# Side-chain swaps in a minibinder against a PIN domain-containing protein

The target is a PIN domain-containing protein, or possibly one domain of it: MSGTLVLDCEGLSKLILRTPELTEWLTAAEAEDFRVIISSVTLVEARHPKTNQARFDYAVSRVNVVPPDEVIARRASKLLAAAGLHGHKYALDAIVAATALTAPAPATILTSDPDDLQTLCGSGVRVIKI

The starting design is an 86-residue minibinder: SVDDSPLEFFSPAEQAAVKQGARIALRYKKRYLKKTGKTALDKKTLAEARNETRRKHPQFSDNDFKIIFLVALRRAIKAFRELLAQ

Backbone model:
Amino acid sequence: MSGTLVLDCEGLSKLILRTPELTEWLTAAEAEDFRVIISSVTLVEARHPKTNQARFDYAVSRVNVVPPDEVIARRASKLLAAAGLHGHKYALDAIVAATALTAPAPATILTSDPDDLQTLCGSGVRVIKI
Amino acid sequence: SVDDSPLEFFSPAEQAAVKQGARIALRYKKRYLKKTGKTALDKKTLAEARNETRRKHPQFSDNDFKIIFLVALRRAIKAFRELLAQ
Repeated sequence: MSGTLVLDCEGLSKLILRTPELTEWLTAAEAEDFRVIISSVTLVEARHPKTNQARFDYAVSRVNVVPPDEVIARRASKLLAAAGLHGHKYALDAIVAATALTAPAPATILTSDPDDLQTLCGSGVRVIKI
Repeated sequence: SVDDSPLEFFSPAEQAAVKQGARIALRYKKRYLKKTGKTALDKKTLAEARNETRRKHPQFSDNDFKIIFLVALRRAIKAFRELLAQ
């Protein structure tokens, strides 16, 4: 196990819309023995009214969905407190950060907006813009 | 110029490895397309591109290098798609 790669909402959306590009990349990540995960809250965040259901289901089948349990939720709450951030605005980022910090190390988050996630994760998780 | 894979979270040495790895992977993708007609590298060819990049950057831990190469590959895939769209 090389570790964990965490995709955010944009990563999942790109997989739904641009499957061949990310499919090649996911195959390479799997060949490097990474586990690719998303939070189950990302399934909710990525849903649009016009989303093609078959493409959505296929994209979800290519990743591992991790639901936030109480451990992850309490960790997300602590990250917000340490960063001085309000949960009502940053709840989803905090859950993604806590999910990555709880996942098998080393964990890397791939995101369209790395600044908030890097602040929440500190030095424990590498955050890379995609 | 592709500028959507920010390297700010990498050291200068890591940034150099990502940039060189992307050039290497793009070369393999172009050659693979010419040879096979396919746009996606098979596992063997991916490993060849990875190993060439690894030989040039032996200083990184295995885990750090694996991330470096995956970022490099993403950049190459994007650059390749842009070339095909021209």

The site combines a hydrophobic patch, including target W25, A28, A29, F34 and I128, with charged neighbours such as E21, E24, E32 and R126. The binder lays its third helix across this patch, while its N-terminal loop reaches target P114 and the strand bearing R126 to K129.

All structures and changes in binding described here come from computation, and none is an experimental observation. Each mutant is compared with the parent sequence, meaning the best design up to that point.

## L70→Q

With L70→Q, the binder is predicted to bind the target far less avidly. Binder L70, in the third helix, rests against target W25, A28, A29 and F34. Glutamine keeps the backbone hydrogen bond to W25 but packs against only A29 and F34, and binder L41 and K66 each lose a hydrogen bond. A polar amide probably suits this hydrophobic patch poorly.

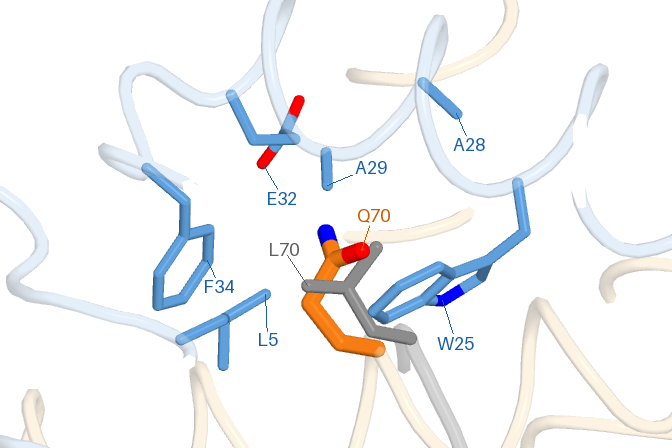
Binder L70→Q, with the old side chain in gray, the new one in orange, and target W25, A28, A29 and F34 in blue. Only one of the repeated predictions is pictured each time, with dashes for its possible hydrogen bonds; the discussion ignores those that don't recur across predictions.

## L70→K

According to the prediction, the L70→K mutant binds far worse than the parent sequence. It cannot be placed reliably on the target, so its contacts are unknown. A likely cause is the cost of burying a charge where leucine meets target W25 and F34.

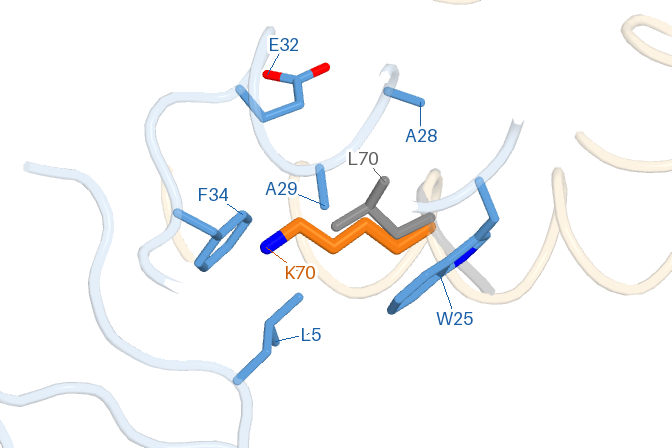
Binder L70→K, overlaid on the parent's pose near target W25, A28, A29 and F34.

## L70→H

After L70→H, the binder is expected to hold the target much more loosely than the parent sequence does. Again no dependable pose emerges. Histidine is polar and rigid, and the three replacements together suggest that this patch prefers a nonpolar side chain.

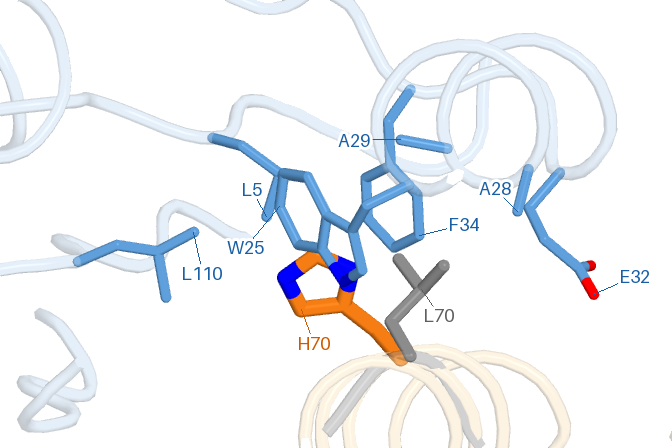
Binder L70→H, overlaid on the parent's pose near target L5, W25, F34 and L110.

## F10→L

With F10→L, the modelled binder may well bind more avidly. Binder F10, in the N-terminal loop, touches target R126 and I128, whereas leucine touches only I128. The smaller side chain may sit more easily against the strand, although the contacts alone do not explain the gain. The swap is carried forward.

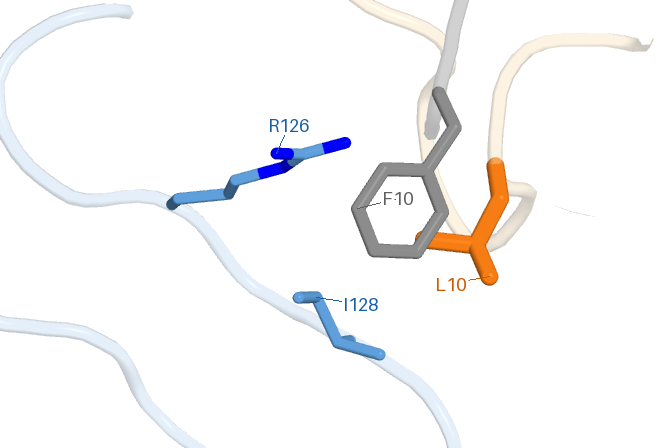
Binder F10→L beside target R126 and I128.

## F9→L

The prediction has the F9→L mutant binding better than the parent sequence. With L10 in place, neighbouring binder F9 makes no lasting contact with the target. Leucine reaches target P114, Q118 and V127 and forms a backbone hydrogen bond with R126, while binder E8 no longer lies near the like charge of target D115. The loop appears better seated, and the parent sequence now carries F9→L + F10→L.

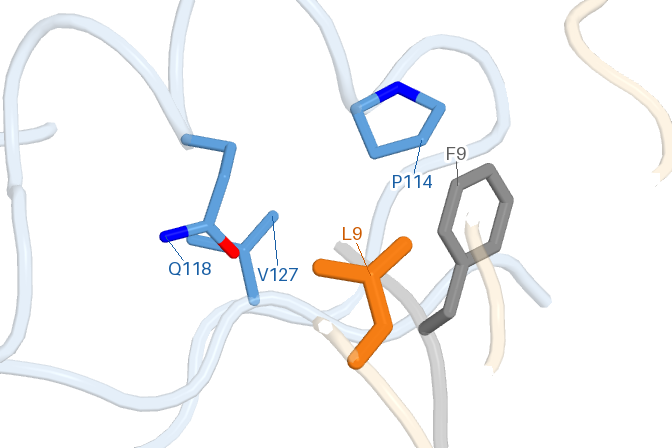
Binder F9→L near target P114, Q118 and V127, with the old binder overlaid on the new pose.

## R75→I

After R75→I, the binder's predicted hold is looser than that of the parent sequence. Neither side chain at this third-helix position engages the target consistently, so the effect is probably indirect. Binder L46 gains contact with target T27, but binder L10 leaves target I128, and binder R74 approaches the positive charge of target K14. Arginine stays.

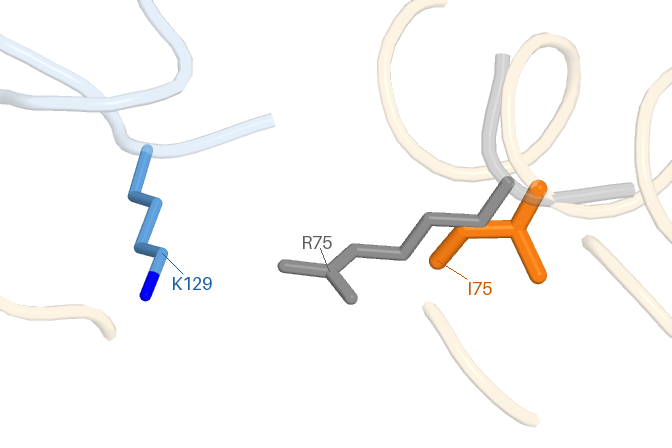
Binder R75→I with target K129.

## L73→P

With L73→P, computed binding is far less avid. Binder L73 lies against target W25, whereas proline only grazes target E32. The binder shifts, gaining some contacts but losing others, including the salt bridge from its K29 to target E24. Proline lacks the backbone amide hydrogen that a helix needs and probably distorts the third helix.

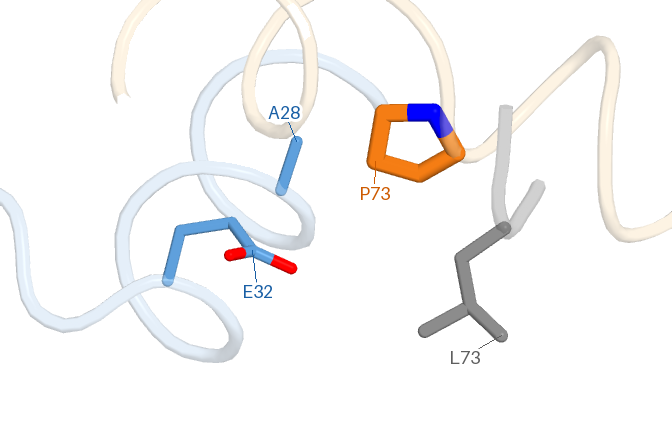
Binder L73→P near target A28 and E32, with the old binder overlaid on the new pose.

## L70→Q on the F9→L + F10→L background

According to the prediction, L70→Q again binds far worse than the parent sequence. Where leucine covers target W25, A28, A29 and F34, the glutamine mutant now yields no trustworthy placement. The improved loop apparently cannot compensate for a polar residue here.

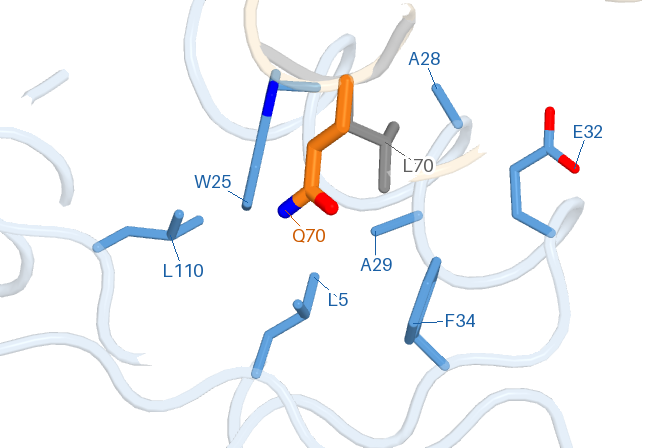
Binder L70→Q, overlaid on the parent's pose near target W25, A28, A29 and F34.

## S1→D

After S1→D, the binder is predicted to hold on more loosely than the parent sequence does. Its first residue, serine, just brushes target K129, and aspartate finds no stable partner. Binder L41 gains contact with target E24, while binder E8 again lies near target D115. Repulsion between these last two acids may contribute, but the evidence is thin.

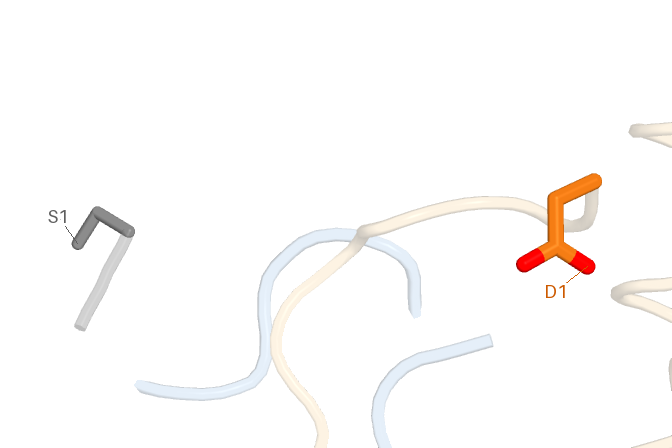
Binder S1→D, with the old binder overlaid on the new pose and no target residue near enough to draw.

## I77→K

With I77→K, the binder is expected to bind more avidly. Binder I77, in the third helix, contacts target E21, E24 and W25, while lysine lies along E24, T27 and A28. A positive side chain plausibly suits this acidic edge, although it forms no salt bridge in the model.

The whole binder also shifts. Its S5 and P6 now meet target K129 and W25, respectively, and its E8 forms a salt bridge with K129. In exchange, binder L10 leaves target I128, and binder K29 and A40 leave target E24. The gain may owe as much to this rearrangement as to the lysine's own contacts. I77→K joins the parent sequence.

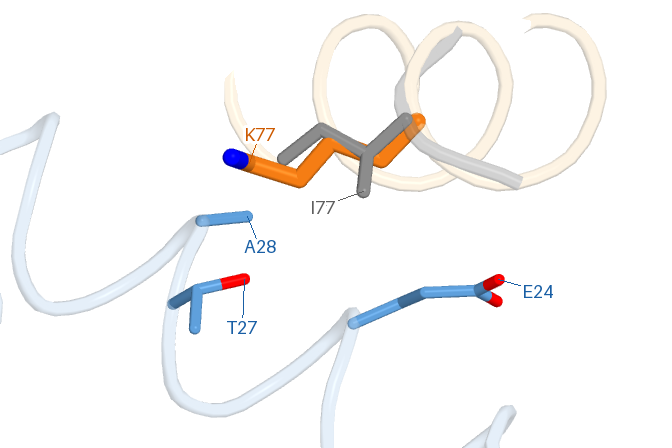
Binder I77→K near target E24, T27 and A28, with the old binder overlaid on the new pose.

## R81→Y

In the prediction, the R81→Y mutant binds about as well as the parent sequence. Binder R81, late in the third helix, touches target P20 and forms a salt bridge with E24. Tyrosine keeps neither interaction, which suggests that these peripheral contacts add little, though a new contact between binder I67 and target R126 could offset their loss. The swap is not adopted.

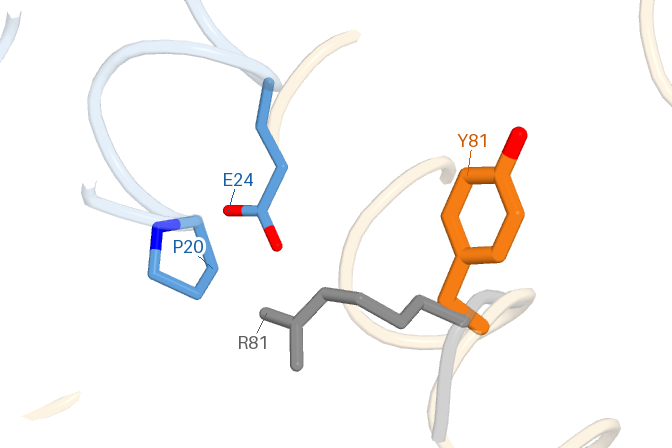
Binder R81→Y beside target P20 and E24.

## K77→W

After K77→W, the computed hold is far looser than that of the parent sequence. Tryptophan trades lysine's contacts with target T27 and A28 for P20 and E21, and hydrogen-bonds to E24. The binder moves, regaining some earlier contacts but losing those of its S5, P6 and E8. The bulky ring seems to disfavor the arrangement that lysine supports.

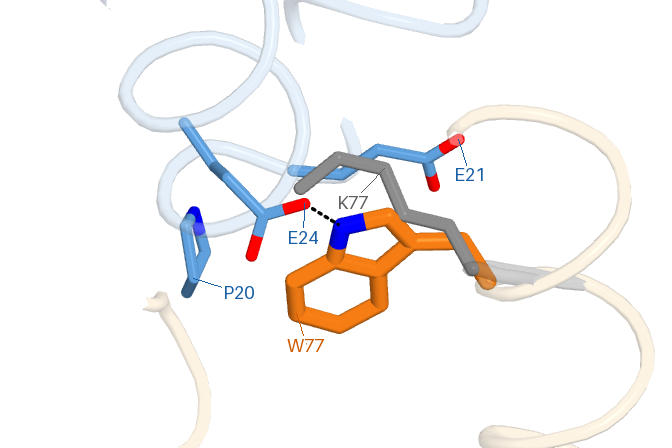
Binder K77→W near target P20, E21 and E24, with the old binder overlaid on the new pose.

## I67→Y

With I67→Y, the binder is predicted to bind much less avidly. Binder I67, in the third helix, fits against target F34, P106 and T108. Tyrosine lies against target R126 and I128 instead, and the binder's N-terminal loop loses contacts with target W25 and K129. The ring is probably too large for isoleucine's place.

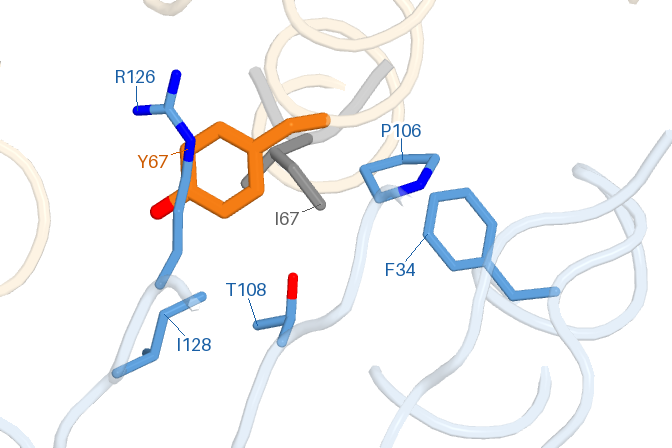
Binder I67→Y among target F34, P106, T108, R126 and I128.

## R74→Q

According to the prediction, the R74→Q mutant binds far worse than the parent sequence. Binder R74 extends from the third helix across target E24 and W25, forming a salt bridge with E24. Glutamine retains W25 but turns to target I128 and the backbone of K129 as the binder shifts and its S5, P6 and E8 contacts disappear. The charge pair may help fix the helix in position.

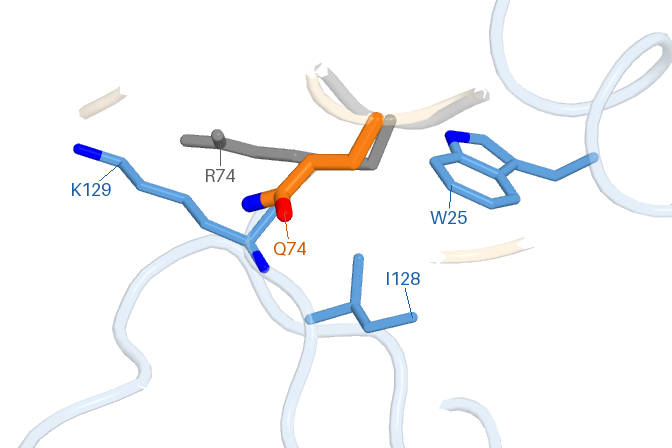
Binder R74→Q near target W25, I128 and K129, with the old binder overlaid on the new pose.

## R50→H

After R50→H, the modelled binder holds on about as tightly as the parent sequence does. Binder R50, in the second helix, forms a salt bridge with target E32, and histidine offers the same residue a hydrogen bond. A polar link may therefore suffice here. The parent sequence keeps arginine.

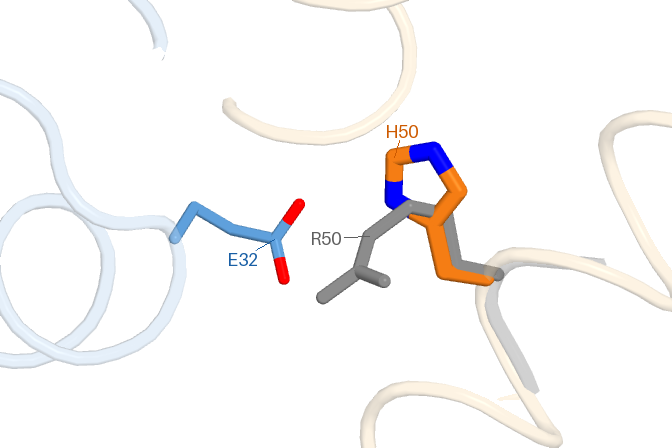
Binder R50→H beside target E32.

## D64→P

With D64→P, expected binding is far less avid. Binder D64, early in the third helix, forms a salt bridge with target R126, whereas proline has no persistent partner. The binder repositions and loses its S5, P6 and E8 contacts. Both the missing charge and proline's constrained backbone could be responsible, and this mutant cannot separate them.

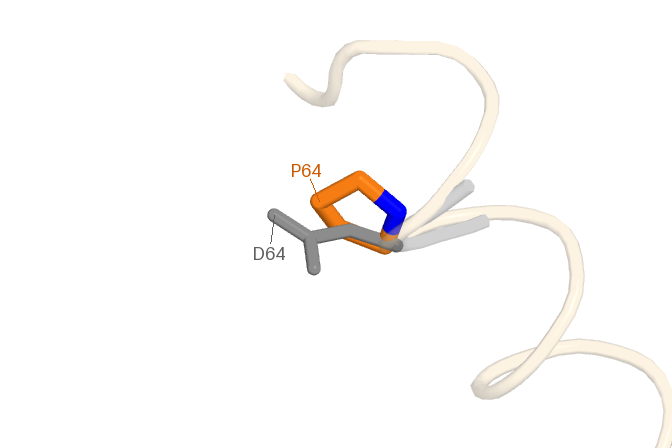
Binder D64→P, with the old binder overlaid on the new pose and no target residue near enough to draw.

## R50→Y

The R50→Y mutant is predicted to bind far worse than the parent sequence. No reliable pose shows what replaces the salt bridge to target E32. Since histidine is tolerated, loss of charge alone is an unlikely cause, and tyrosine's larger ring may simply not fit.

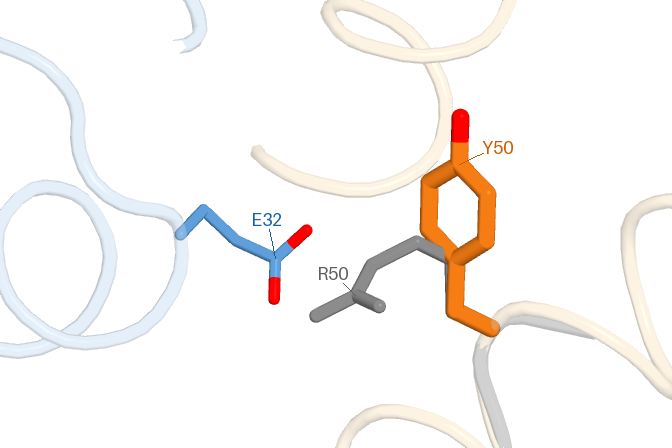
Binder R50→Y, overlaid on the parent's pose near target E32.

## F69→V

After F69→V, the predicted hold is about as tight as that of the parent sequence. Both side chains reach from the binder's third helix to target E32, so the aromatic ring appears dispensable. The swap is not carried forward.

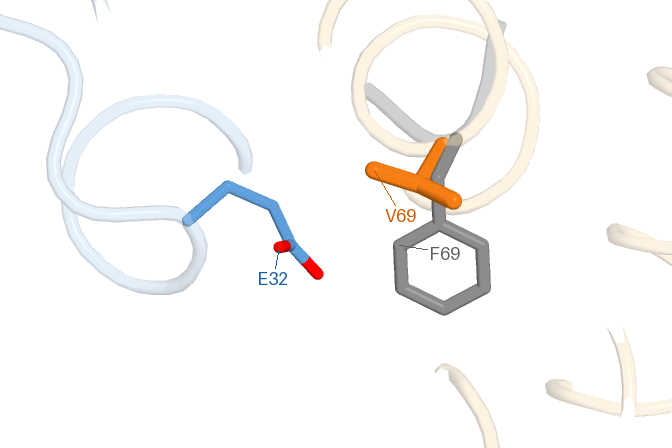
Binder F69→V beside target E32.

## The resulting design and the target's preferences

The best design overall carries F9→L + F10→L + I77→K. It is predicted to bind far better than the starting design, and its interface is modelled with confidence.

Its sequence is: SVDDSPLELLSPAEQAAVKQGARIALRYKKRYLKKTGKTALDKKTLAEARNETRRKHPQFSDNDFKIIFLVALRRAKKAFRELLAQ

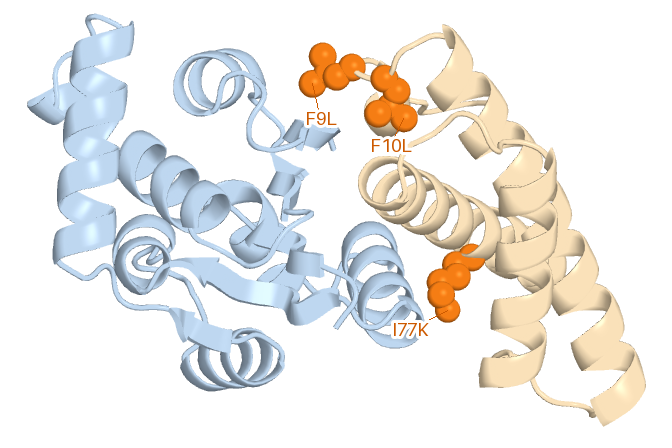
The final complex, with the target in pale blue, the binder in pale orange, and the side chains changed by F9→L + F10→L + I77→K as orange spheres.

The predictions favor an interface built on the binder's third helix, with aliphatic side chains at its centre: L70 against target W25, A28, A29 and F34, and I67 against target F34, P106 and T108. Around these they favor complementary charge, with binder D64 facing target R126 and binder R74 and K77 near target E24. In the binder's N-terminal loop, leucine is preferred to phenylalanine at positions 9 and 10. Binder positions 69 and 81 appear more permissive, and position 50 accepts arginine or histidine as a partner for target E32.

The same predictions argue against polar or charged residues at binder position 70, proline at 64 or 73, glutamine at 74, and large aromatic rings at 50, 67 or 77. They also disfavor S1→D and R75→I, so even a position with little or no target contact cannot be assumed free to change.